Engineer: The target is large ribosomal subunit protein uL22: MIQKNKNFATAKAKSIRVSPRKLNLVASFIRNMKVSEALVQLTFSPKRIAKIVKDCLQSAIANAENNLGLDIDRLIITKATVGKSVVMKRIMPRAKGRATRINKFFSNLYITVTEKEDN

The starting design is an 88-residue minibinder: SEQMRRIAELRRQMAAAKAVLQRKLAAIRRRAAALPAAPDDGDDPRQIKLMFEVKEALEANQRIQDRLEREIHRIEREMARELGIEHN

This is the structural model for those sequences.
């Protein structure tokens, strides 16, 4: 029997309509926080995308608690990374028969919470 | 006993620090709500300042809680030694 003992859980949020740089401002801010502190930080954040980050964090916490039985009071955000996802290329008609290409950036968010010893 | 009174005083200080934190967070929330609706979730320095204020308030309270909890634990160990409970 293979024993699978993990002390971490992950969640991702895909196709978030925000640039990777803007999303990373929030993700980096909560990195290495206890999950309880990060939830407060995100709840009181004036950033509109903080709700999306909070939802992803709550999914990671739920995975840790429900799937692995980890102690929420000991969870720390050990990874909060942002990836560039899909770039939608669109053609915008312009004057004189010309067309302009525009790019719409989507980002992915990956959150890992890890149970740490209370020290 | 004197040790029990000391622990009760430390717990009151912990509760007082939490109350200060809650008042600070409520004030920050009001200031965040008063900011004009930003069309861009980017580098608005007013938003960034509030994010750091929340972080600093949480960290300051955690330092207080950790210090007071360590002192309570020290007193509890001393009480256990004096009663002989944990050595036998």
């Amino acid at each position: 029997m293979i024993q699978k003992n993990k002390n971490f859980a992950t969640a991702k949020a895909k196709s978030i309509r925000v640039s990777p740089r803007k999303l990373n401002l929030v993700a980096s801010f909560i990195r290495n926080m206890k999950v309880s502190e990060a939830l407060v930080q995100l709840t009181f954040s004036p950033k509109r995308i903080a709700k999306i980050v909070k939802d992803c964090l709550q999914s990671a916490i739920a995975n840790a608690e429900n799937n692995l039985g980890l102690d929420i009071d000991r969870l720390i955000i050990t990874k909060a990374t942002v990836g560039k996802s899909v770039v939608m290329k669109r053609i915008m008609p312009r004057a004189k028969g010309r067309a302009t290409r525009i790019n719409k950036f989507f980002s992915n968010l990956y959150i890992t919470v890890t149970e740490k010893e209370d020290n | 006993s004197e040790q029990m009174r000391r622990i009760a005083e430390l717990r009151r200080q912990m509760a007082a620090a939490k109350a200060v934190l809650q008042r600070k967070l409520a004030a920050i929330r009001r200031r965040a709500a008063a900011l004009p609706a930003a069309p861009d979730d980017g580098d608005d320095p007013r938003q960034i300042k509030l994010m750091f204020e929340v972080k600093e308030a949480l960290e300051a309270n955690q330092r207080i809680q950790d210090r007071l909890e360590r002192e309570i634990h020290r007193i509890e160990r001393e009480m256990a030694r004096e009663l002989g409970i944990e050595h036998n």

How does it sit?

Analyst: Two helices and the loop between them meet the target. In helix 1, Leu25 and Arg29 rest on target Phe44. The loop's Asp40, Asp41 and Asp43 face target Arg21, Lys22, Lys47 and Arg48. Helix 2, from Gln47 to Leu58, covers a largely nonpolar patch around target Phe29, Met33 and Val40. All structures and binding effects here are computed, not measured.

Engineer: What does histidine in place of the binder's Lys55 do?

Analyst: Predicted affinity decreases sharply. Lys55 lies against target Phe29 and Met33, its backbone hydrogen-bonded to target Gln41. The variant has no reliable pose, so contacts cannot explain the loss.

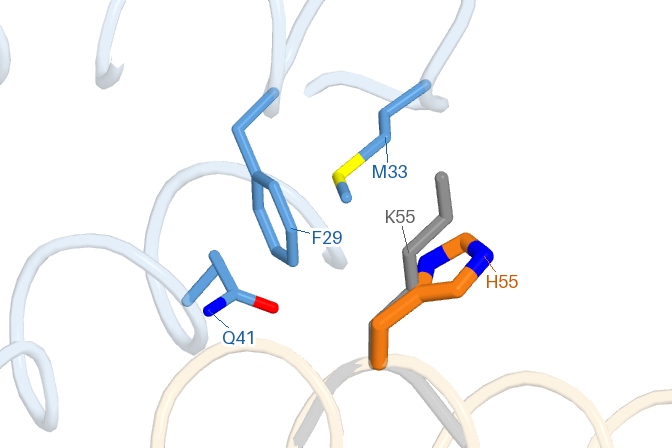
Histidine (orange) in place of Lys55 (gray), overlaid on the reference pose, with target Phe29, Met33 and Gln41 (blue). Dashes in these pictures mark polar contacts in a single prediction; the description keeps to bonds found in a majority of the models.

Engineer: And phenylalanine in place of Gln47, with arginine in place of Lys55?

Analyst: The pair is predicted to bind far worse, with no dependable pose. Gln47 hydrogen-bonds to target Lys47 and the backbone of target Pro46, which a phenyl ring cannot do. Arginine keeps the charge at 55, but its broader tip may also contribute.

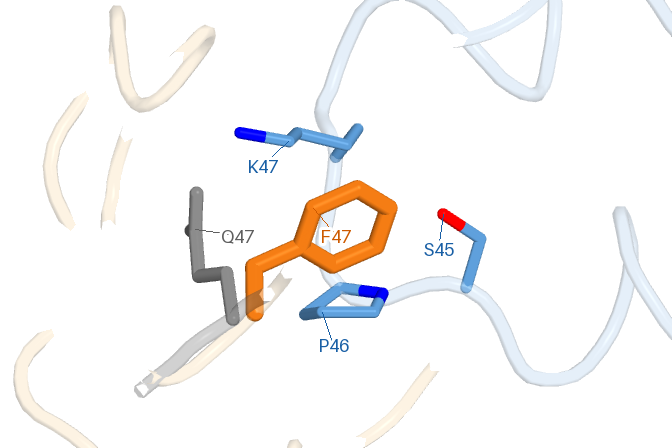
Phenylalanine in place of Gln47, overlaid beside target Ser45, Pro46 and Lys47.

Engineer: What about isoleucine in place of both Arg29 and Leu58?

Analyst: That is predicted to be very damaging, and the binder's placement becomes uncertain. Arg29 lies on target Phe44, and Leu58 on target Val40. Isoleucine branches near the backbone and may fit either helical site poorly.

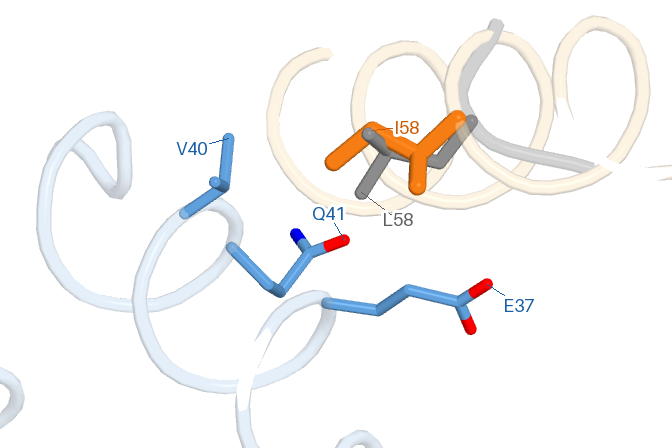
Isoleucine in place of Leu58, overlaid beside target Glu37, Val40 and Gln41.

Engineer: In the loop, tyrosine in place of Asp40 and alanine in place of Asp43?

Analyst: Predicted affinity falls steeply, and no clear pose emerges. The aspartates form salt bridges with target Lys22 and Arg21, respectively. Removing both charges probably weakens attraction to this basic surface.

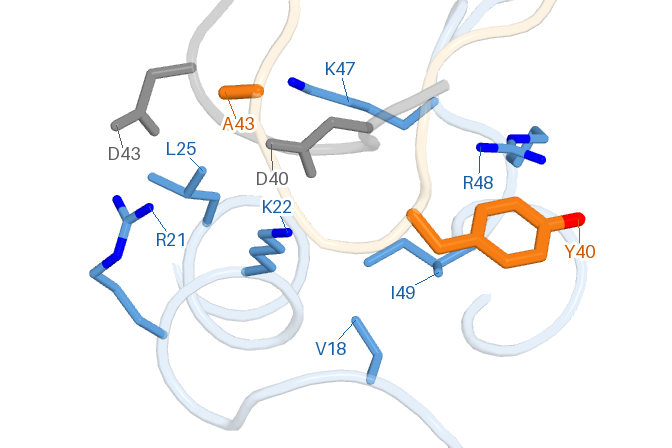
Tyrosine and alanine in place of Asp40 and Asp43, overlaid near target Arg21, Lys22 and Arg48.

Engineer: How does histidine in place of Gln47 fare?

Analyst: It is predicted to bind much worse. The pose is unresolved, but the ring may be unable to reproduce the flexible amide's hydrogen bonds to target Pro46 and Lys47.

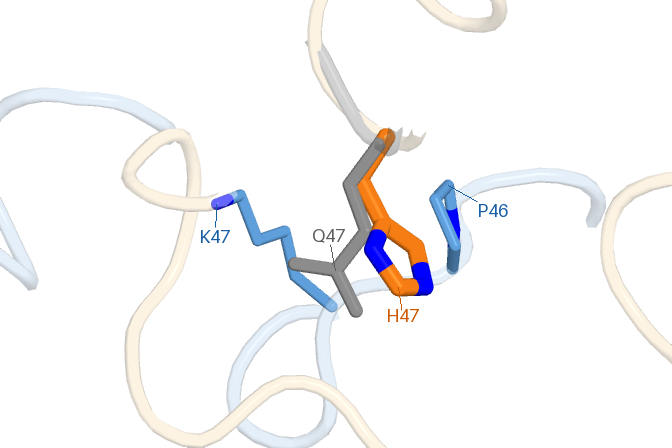
Histidine in place of Gln47, overlaid beside target Pro46 and Lys47.

Engineer: And that mutation together with methionine in place of Phe52?

Analyst: Predicted affinity is far below the reference, still the starting design. Phe52, in helix 2, meets target Phe29. With no trustworthy pose, and His47 predicted to be damaging alone, methionine's own effect is unknown.

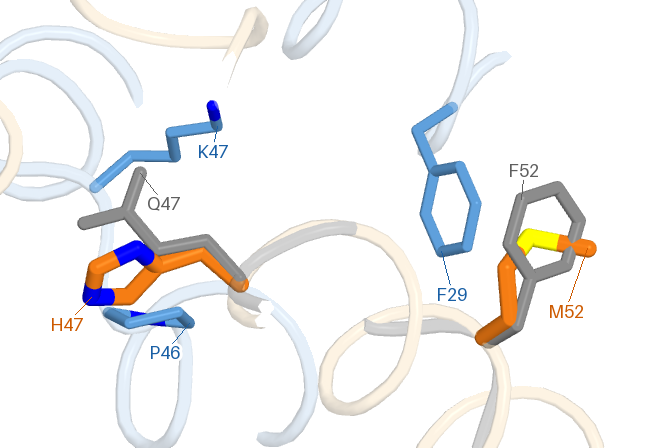
Histidine and methionine in place of Gln47 and Phe52, overlaid near target Phe29, Pro46 and Lys47.

Engineer: What of isoleucine in place of Phe52 and methionine in place of Glu59?

Analyst: Predicted affinity increases greatly, and this becomes the reference. Ile52 still touches target Phe29, while position 59, further along helix 2, has no steady contact before or after. Binder Ile48 now reaches target Leu25, and binder Met51 adds target Val26 and Ser45, though some contacts go, including Asp40's salt bridge. Better nonpolar packing may explain the gain, but this trial cannot separate the mutations.

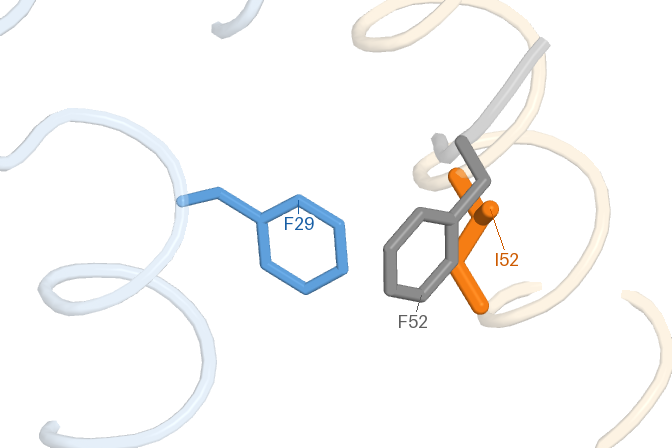
Isoleucine in place of Phe52, with target Phe29.

Engineer: Serine in place of Asp41, with lysine in place of Ile48?

Analyst: Together they are predicted to be highly damaging, leaving no credible pose. Asp41 makes a salt bridge and a hydrogen bond with target Arg48, and Ile48 touches target Leu25. Serine's shorter reach could matter, as could lysine's charge beside a nonpolar residue.

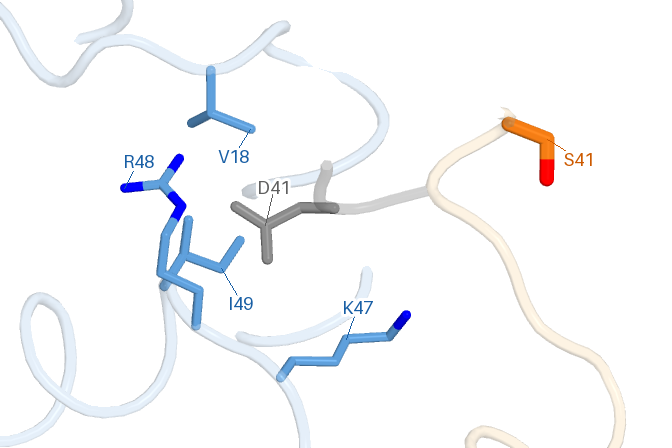
Serine in place of Asp41, overlaid near target Lys47, Arg48 and Ile49.

Engineer: What happens with methionine in place of the binder's Leu25?

Analyst: Predicted affinity decreases markedly. Leucine sits against target Val40 and Phe44, whereas methionine only grazes them. New contacts form elsewhere, but binder Gln47 loses contacts with target Pro46 and Lys47. Leucine's compact, branched shape seems to seat helix 1 better.

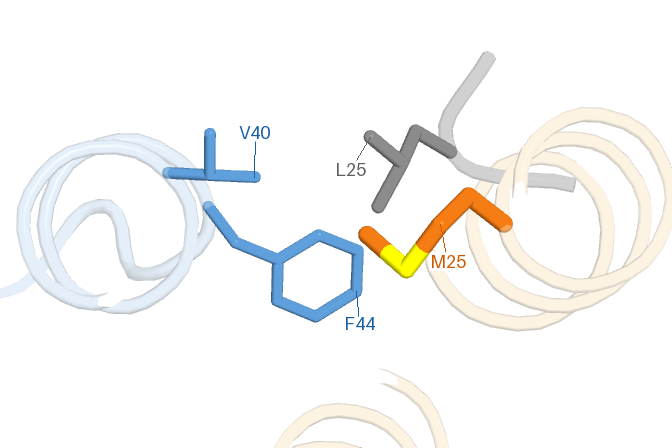
Methionine in place of Leu25, with target Val40 and Phe44.

Engineer: What about arginine in place of Gln47 and glutamine in place of Met51?

Analyst: The variant is predicted to bind far worse and cannot be placed reliably. Met51 nestles among target Val26, Phe29, Ser45 and Lys47, where a polar amide probably packs less well. Arginine may also be repelled by target Lys47.

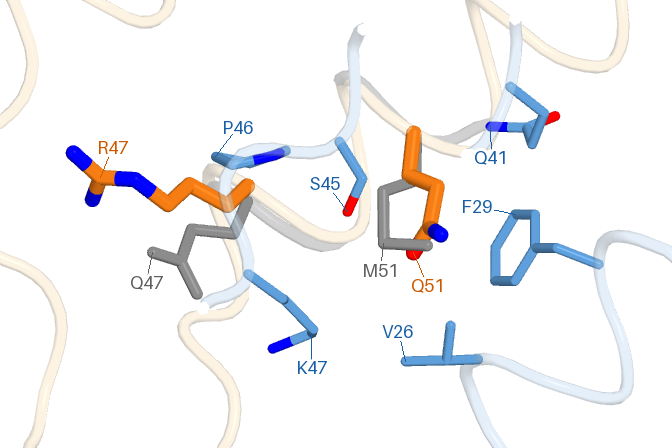
Glutamine and arginine in place of Met51 and Gln47, overlaid near target Val26, Phe29, Pro46 and Lys47.

Engineer: And asparagine in place of Asp41?

Analyst: It is predicted to bind better and becomes the reference. The neutral amide gives up the bonds to target Arg48 and only brushes target Lys22, Pro46 and Ile49. The pose shifts: binder Ile28 meets target Phe44, Arg29 hydrogen-bonds to target Thr43, and Asp43 pairs with target Lys22. Those gains may outweigh the contacts lost.

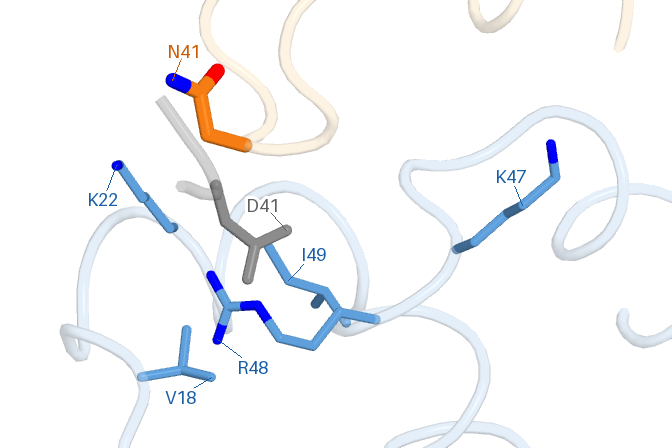
Asparagine in place of Asp41, with target Lys22, Arg48 and Ile49.

Engineer: Tryptophan in place of Asp40, with isoleucine in place of Lys55?

Analyst: Predicted affinity drops heavily, and the pose is uncertain. In the reference, Asp40 hydrogen-bonds to the backbone of target Lys47 and Arg48, and Lys55 to that of target Ser28. Neither a bulky indole nor a hydrocarbon side chain is likely to preserve those bonds.

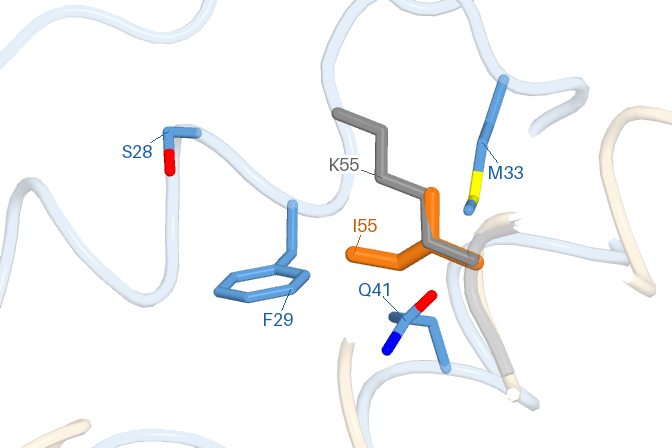
Isoleucine in place of Lys55, overlaid near target Ser28, Phe29, Met33 and Gln41.

Engineer: How about isoleucine in place of Arg29, glutamate in place of Asp43 and phenylalanine in place of Leu58?

Analyst: The combination is predicted to be severely damaging, with no settled pose. Isoleucine cannot keep Arg29's hydrogen bond to target Thr43, and glutamate lengthens the acid paired with target Lys22. Phenylalanine may crowd Leu58's site among target Met33, Glu37, Val40 and Gln41. Any of them could contribute.

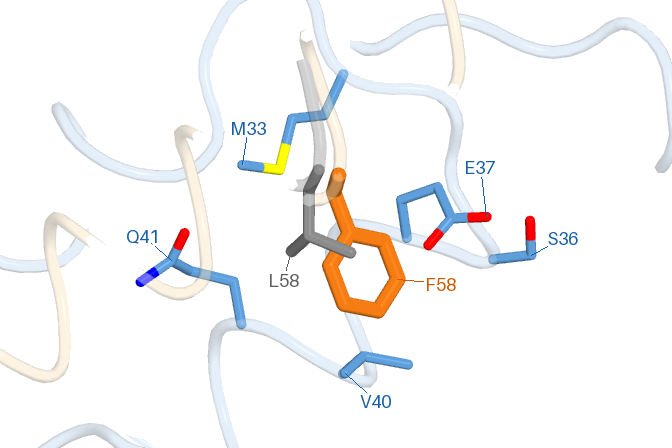
Phenylalanine in place of Leu58, overlaid near target Met33, Glu37, Val40 and Gln41.

Engineer: And alanine in place of both Gly42 and Asp43, with histidine in place of Gln47?

Analyst: That is predicted to bind much worse, and its placement is unclear. Gly42 hardly meets the target but may let the loop bend, while Ala43 forfeits the charge that pairs with target Lys22. Gln47 rests on target Pro46, and histidine there is already predicted to damage the starting design.

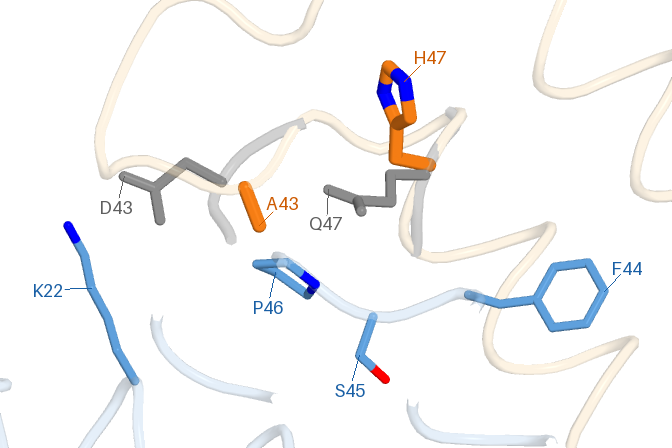
Histidine and alanine in place of Gln47 and Asp43, overlaid near target Lys22, Phe44 and Pro46.

Engineer: What does histidine in place of Lys55 do in this reference?

Analyst: Predicted affinity again decreases sharply. Lys55 touches target Phe29 and Met33 and reaches the backbone of target Ser28. The shorter histidine may miss that hydrogen bond, but without a reliable pose the cause stays open.

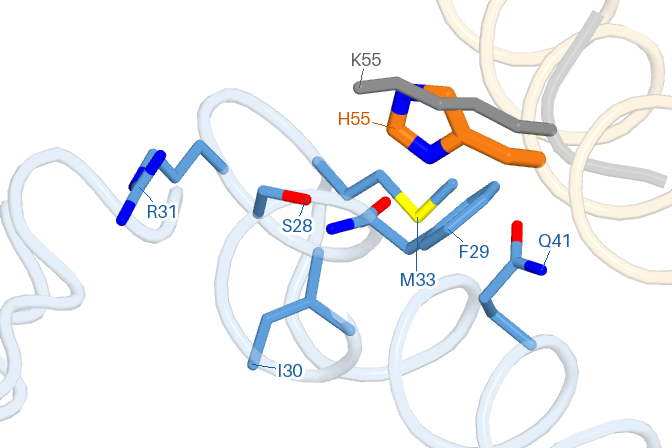
Histidine in place of Lys55, overlaid near target Ser28, Phe29, Met33 and Gln41.

Engineer: Tryptophan in place of Gln47, with methionine in place of Lys55?

Analyst: The pair is predicted to be very damaging and yields no convincing pose. Tryptophan may be too large for Gln47's spot against target Pro46. Methionine resembles lysine's nonpolar stem but lacks the amine that bonds to target Ser28.

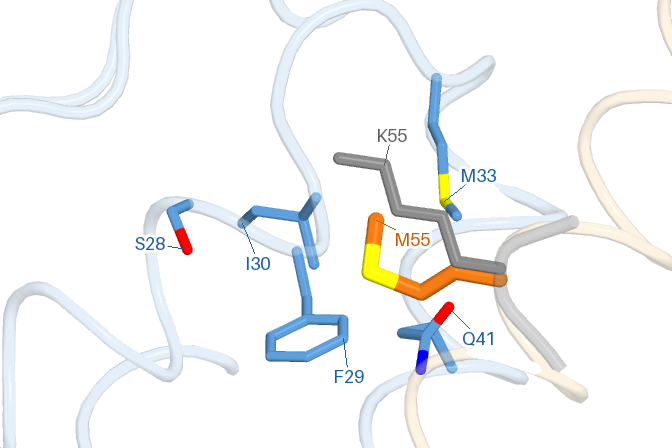
Methionine in place of Lys55, overlaid near target Ser28, Phe29, Met33 and Gln41.

Engineer: What about aspartate in place of Asn41, phenylalanine in place of Ile52 and histidine in place of Lys55?

Analyst: Together they are predicted to be advantageous, and this becomes the reference. Asp41's backbone hydrogen-bonds to target Lys22, and Phe52 keeps the contact with target Phe29. His55 still lies against target Phe29 and Met33, but bonds to the backbone of target Phe29 instead of Ser28. Binder Arg29 loses its bond to target Thr43. Since histidine alone lowers predicted affinity, it appears to need one or both accompanying mutations, perhaps Phe52 one helical turn away.

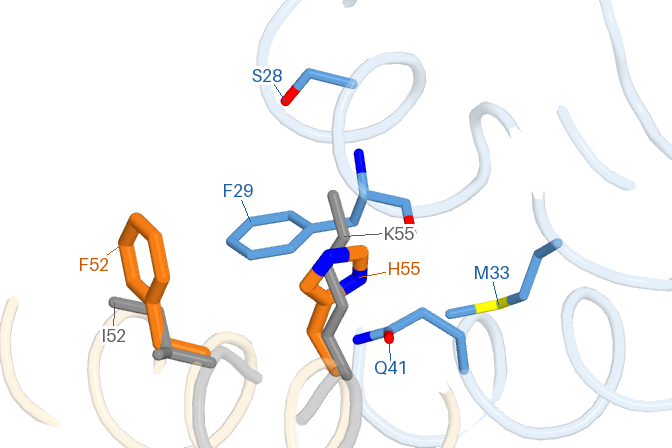
Histidine and phenylalanine in place of Lys55 and Ile52, with target Ser28, Phe29, Met33 and Gln41.

Engineer: And isoleucine in place of Arg29?

Analyst: It is predicted to bind far worse, with no dependable pose. Arg29 lies on target Phe44. Its long side chain and flat, charged tip probably suit that ring in a way the short isoleucine cannot match.

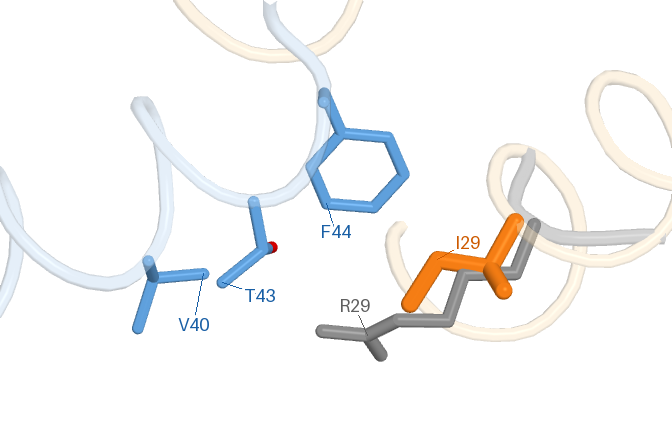
Isoleucine in place of Arg29, overlaid near target Val40, Thr43 and Phe44.

Engineer: Which design is best overall?

Analyst: The current reference, which is predicted to bind far better than the start: SEQMRRIAELRRQMAAAKAVLQRKLAAIRRRAAALPAAPDDGDDPRQIKLMFEVHEALMANQRIQDRLEREIHRIEREMARELGIEHN

With positions 41 and 52 restored, it differs from the start only by histidine in place of Lys55 and methionine in place of Glu59. Met59, which here touches target Asn32 and Met33, is all that separates it from the first trial's variant, so it matters greatly to predicted affinity alongside His55.

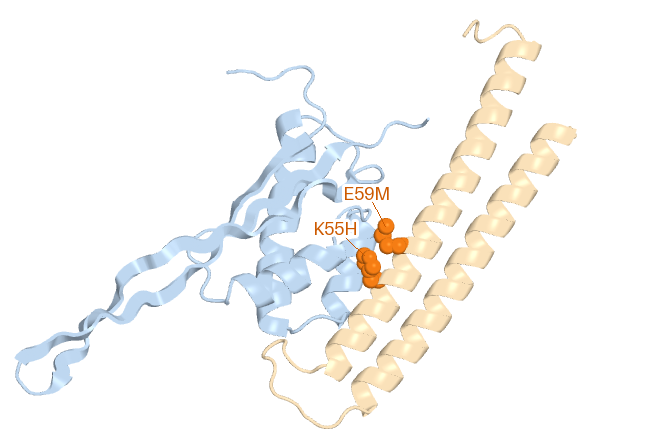
The final complex, with the target pale blue, the binder pale orange, and His55 and Met59 as orange spheres.

Engineer: So what does this target want from a binder?

Analyst: The predictions favor a nonpolar face on helix 2, with Ile48, Met51, Phe52, Leu58 and Met59 covering target Leu25, Phe29, Met33 and Val40. Position 55 does best with a side chain that both packs and hydrogen-bonds: lysine, or histidine when Asp41, Phe52 and Met59 accompany it. Further along, binder Gln62 and Asp66 add polar contacts with target Lys34, though no trial tests them.

They also favor binder Leu25 and Arg29 against target Phe44, glutamine at 47 beside target Pro46, and aspartates at 40 and 43 facing the basic patch. Position 41 can take aspartate or asparagine, depending on context.

The clearest things to avoid are methionine at 25, isoleucine at 29 and histidine at 47. Aromatics at 40, bulky residues at 47, polar ones at 48 or 51 and purely nonpolar ones at 55 also accompany large predicted losses, but appear only in combined mutations, so their individual effects are less certain.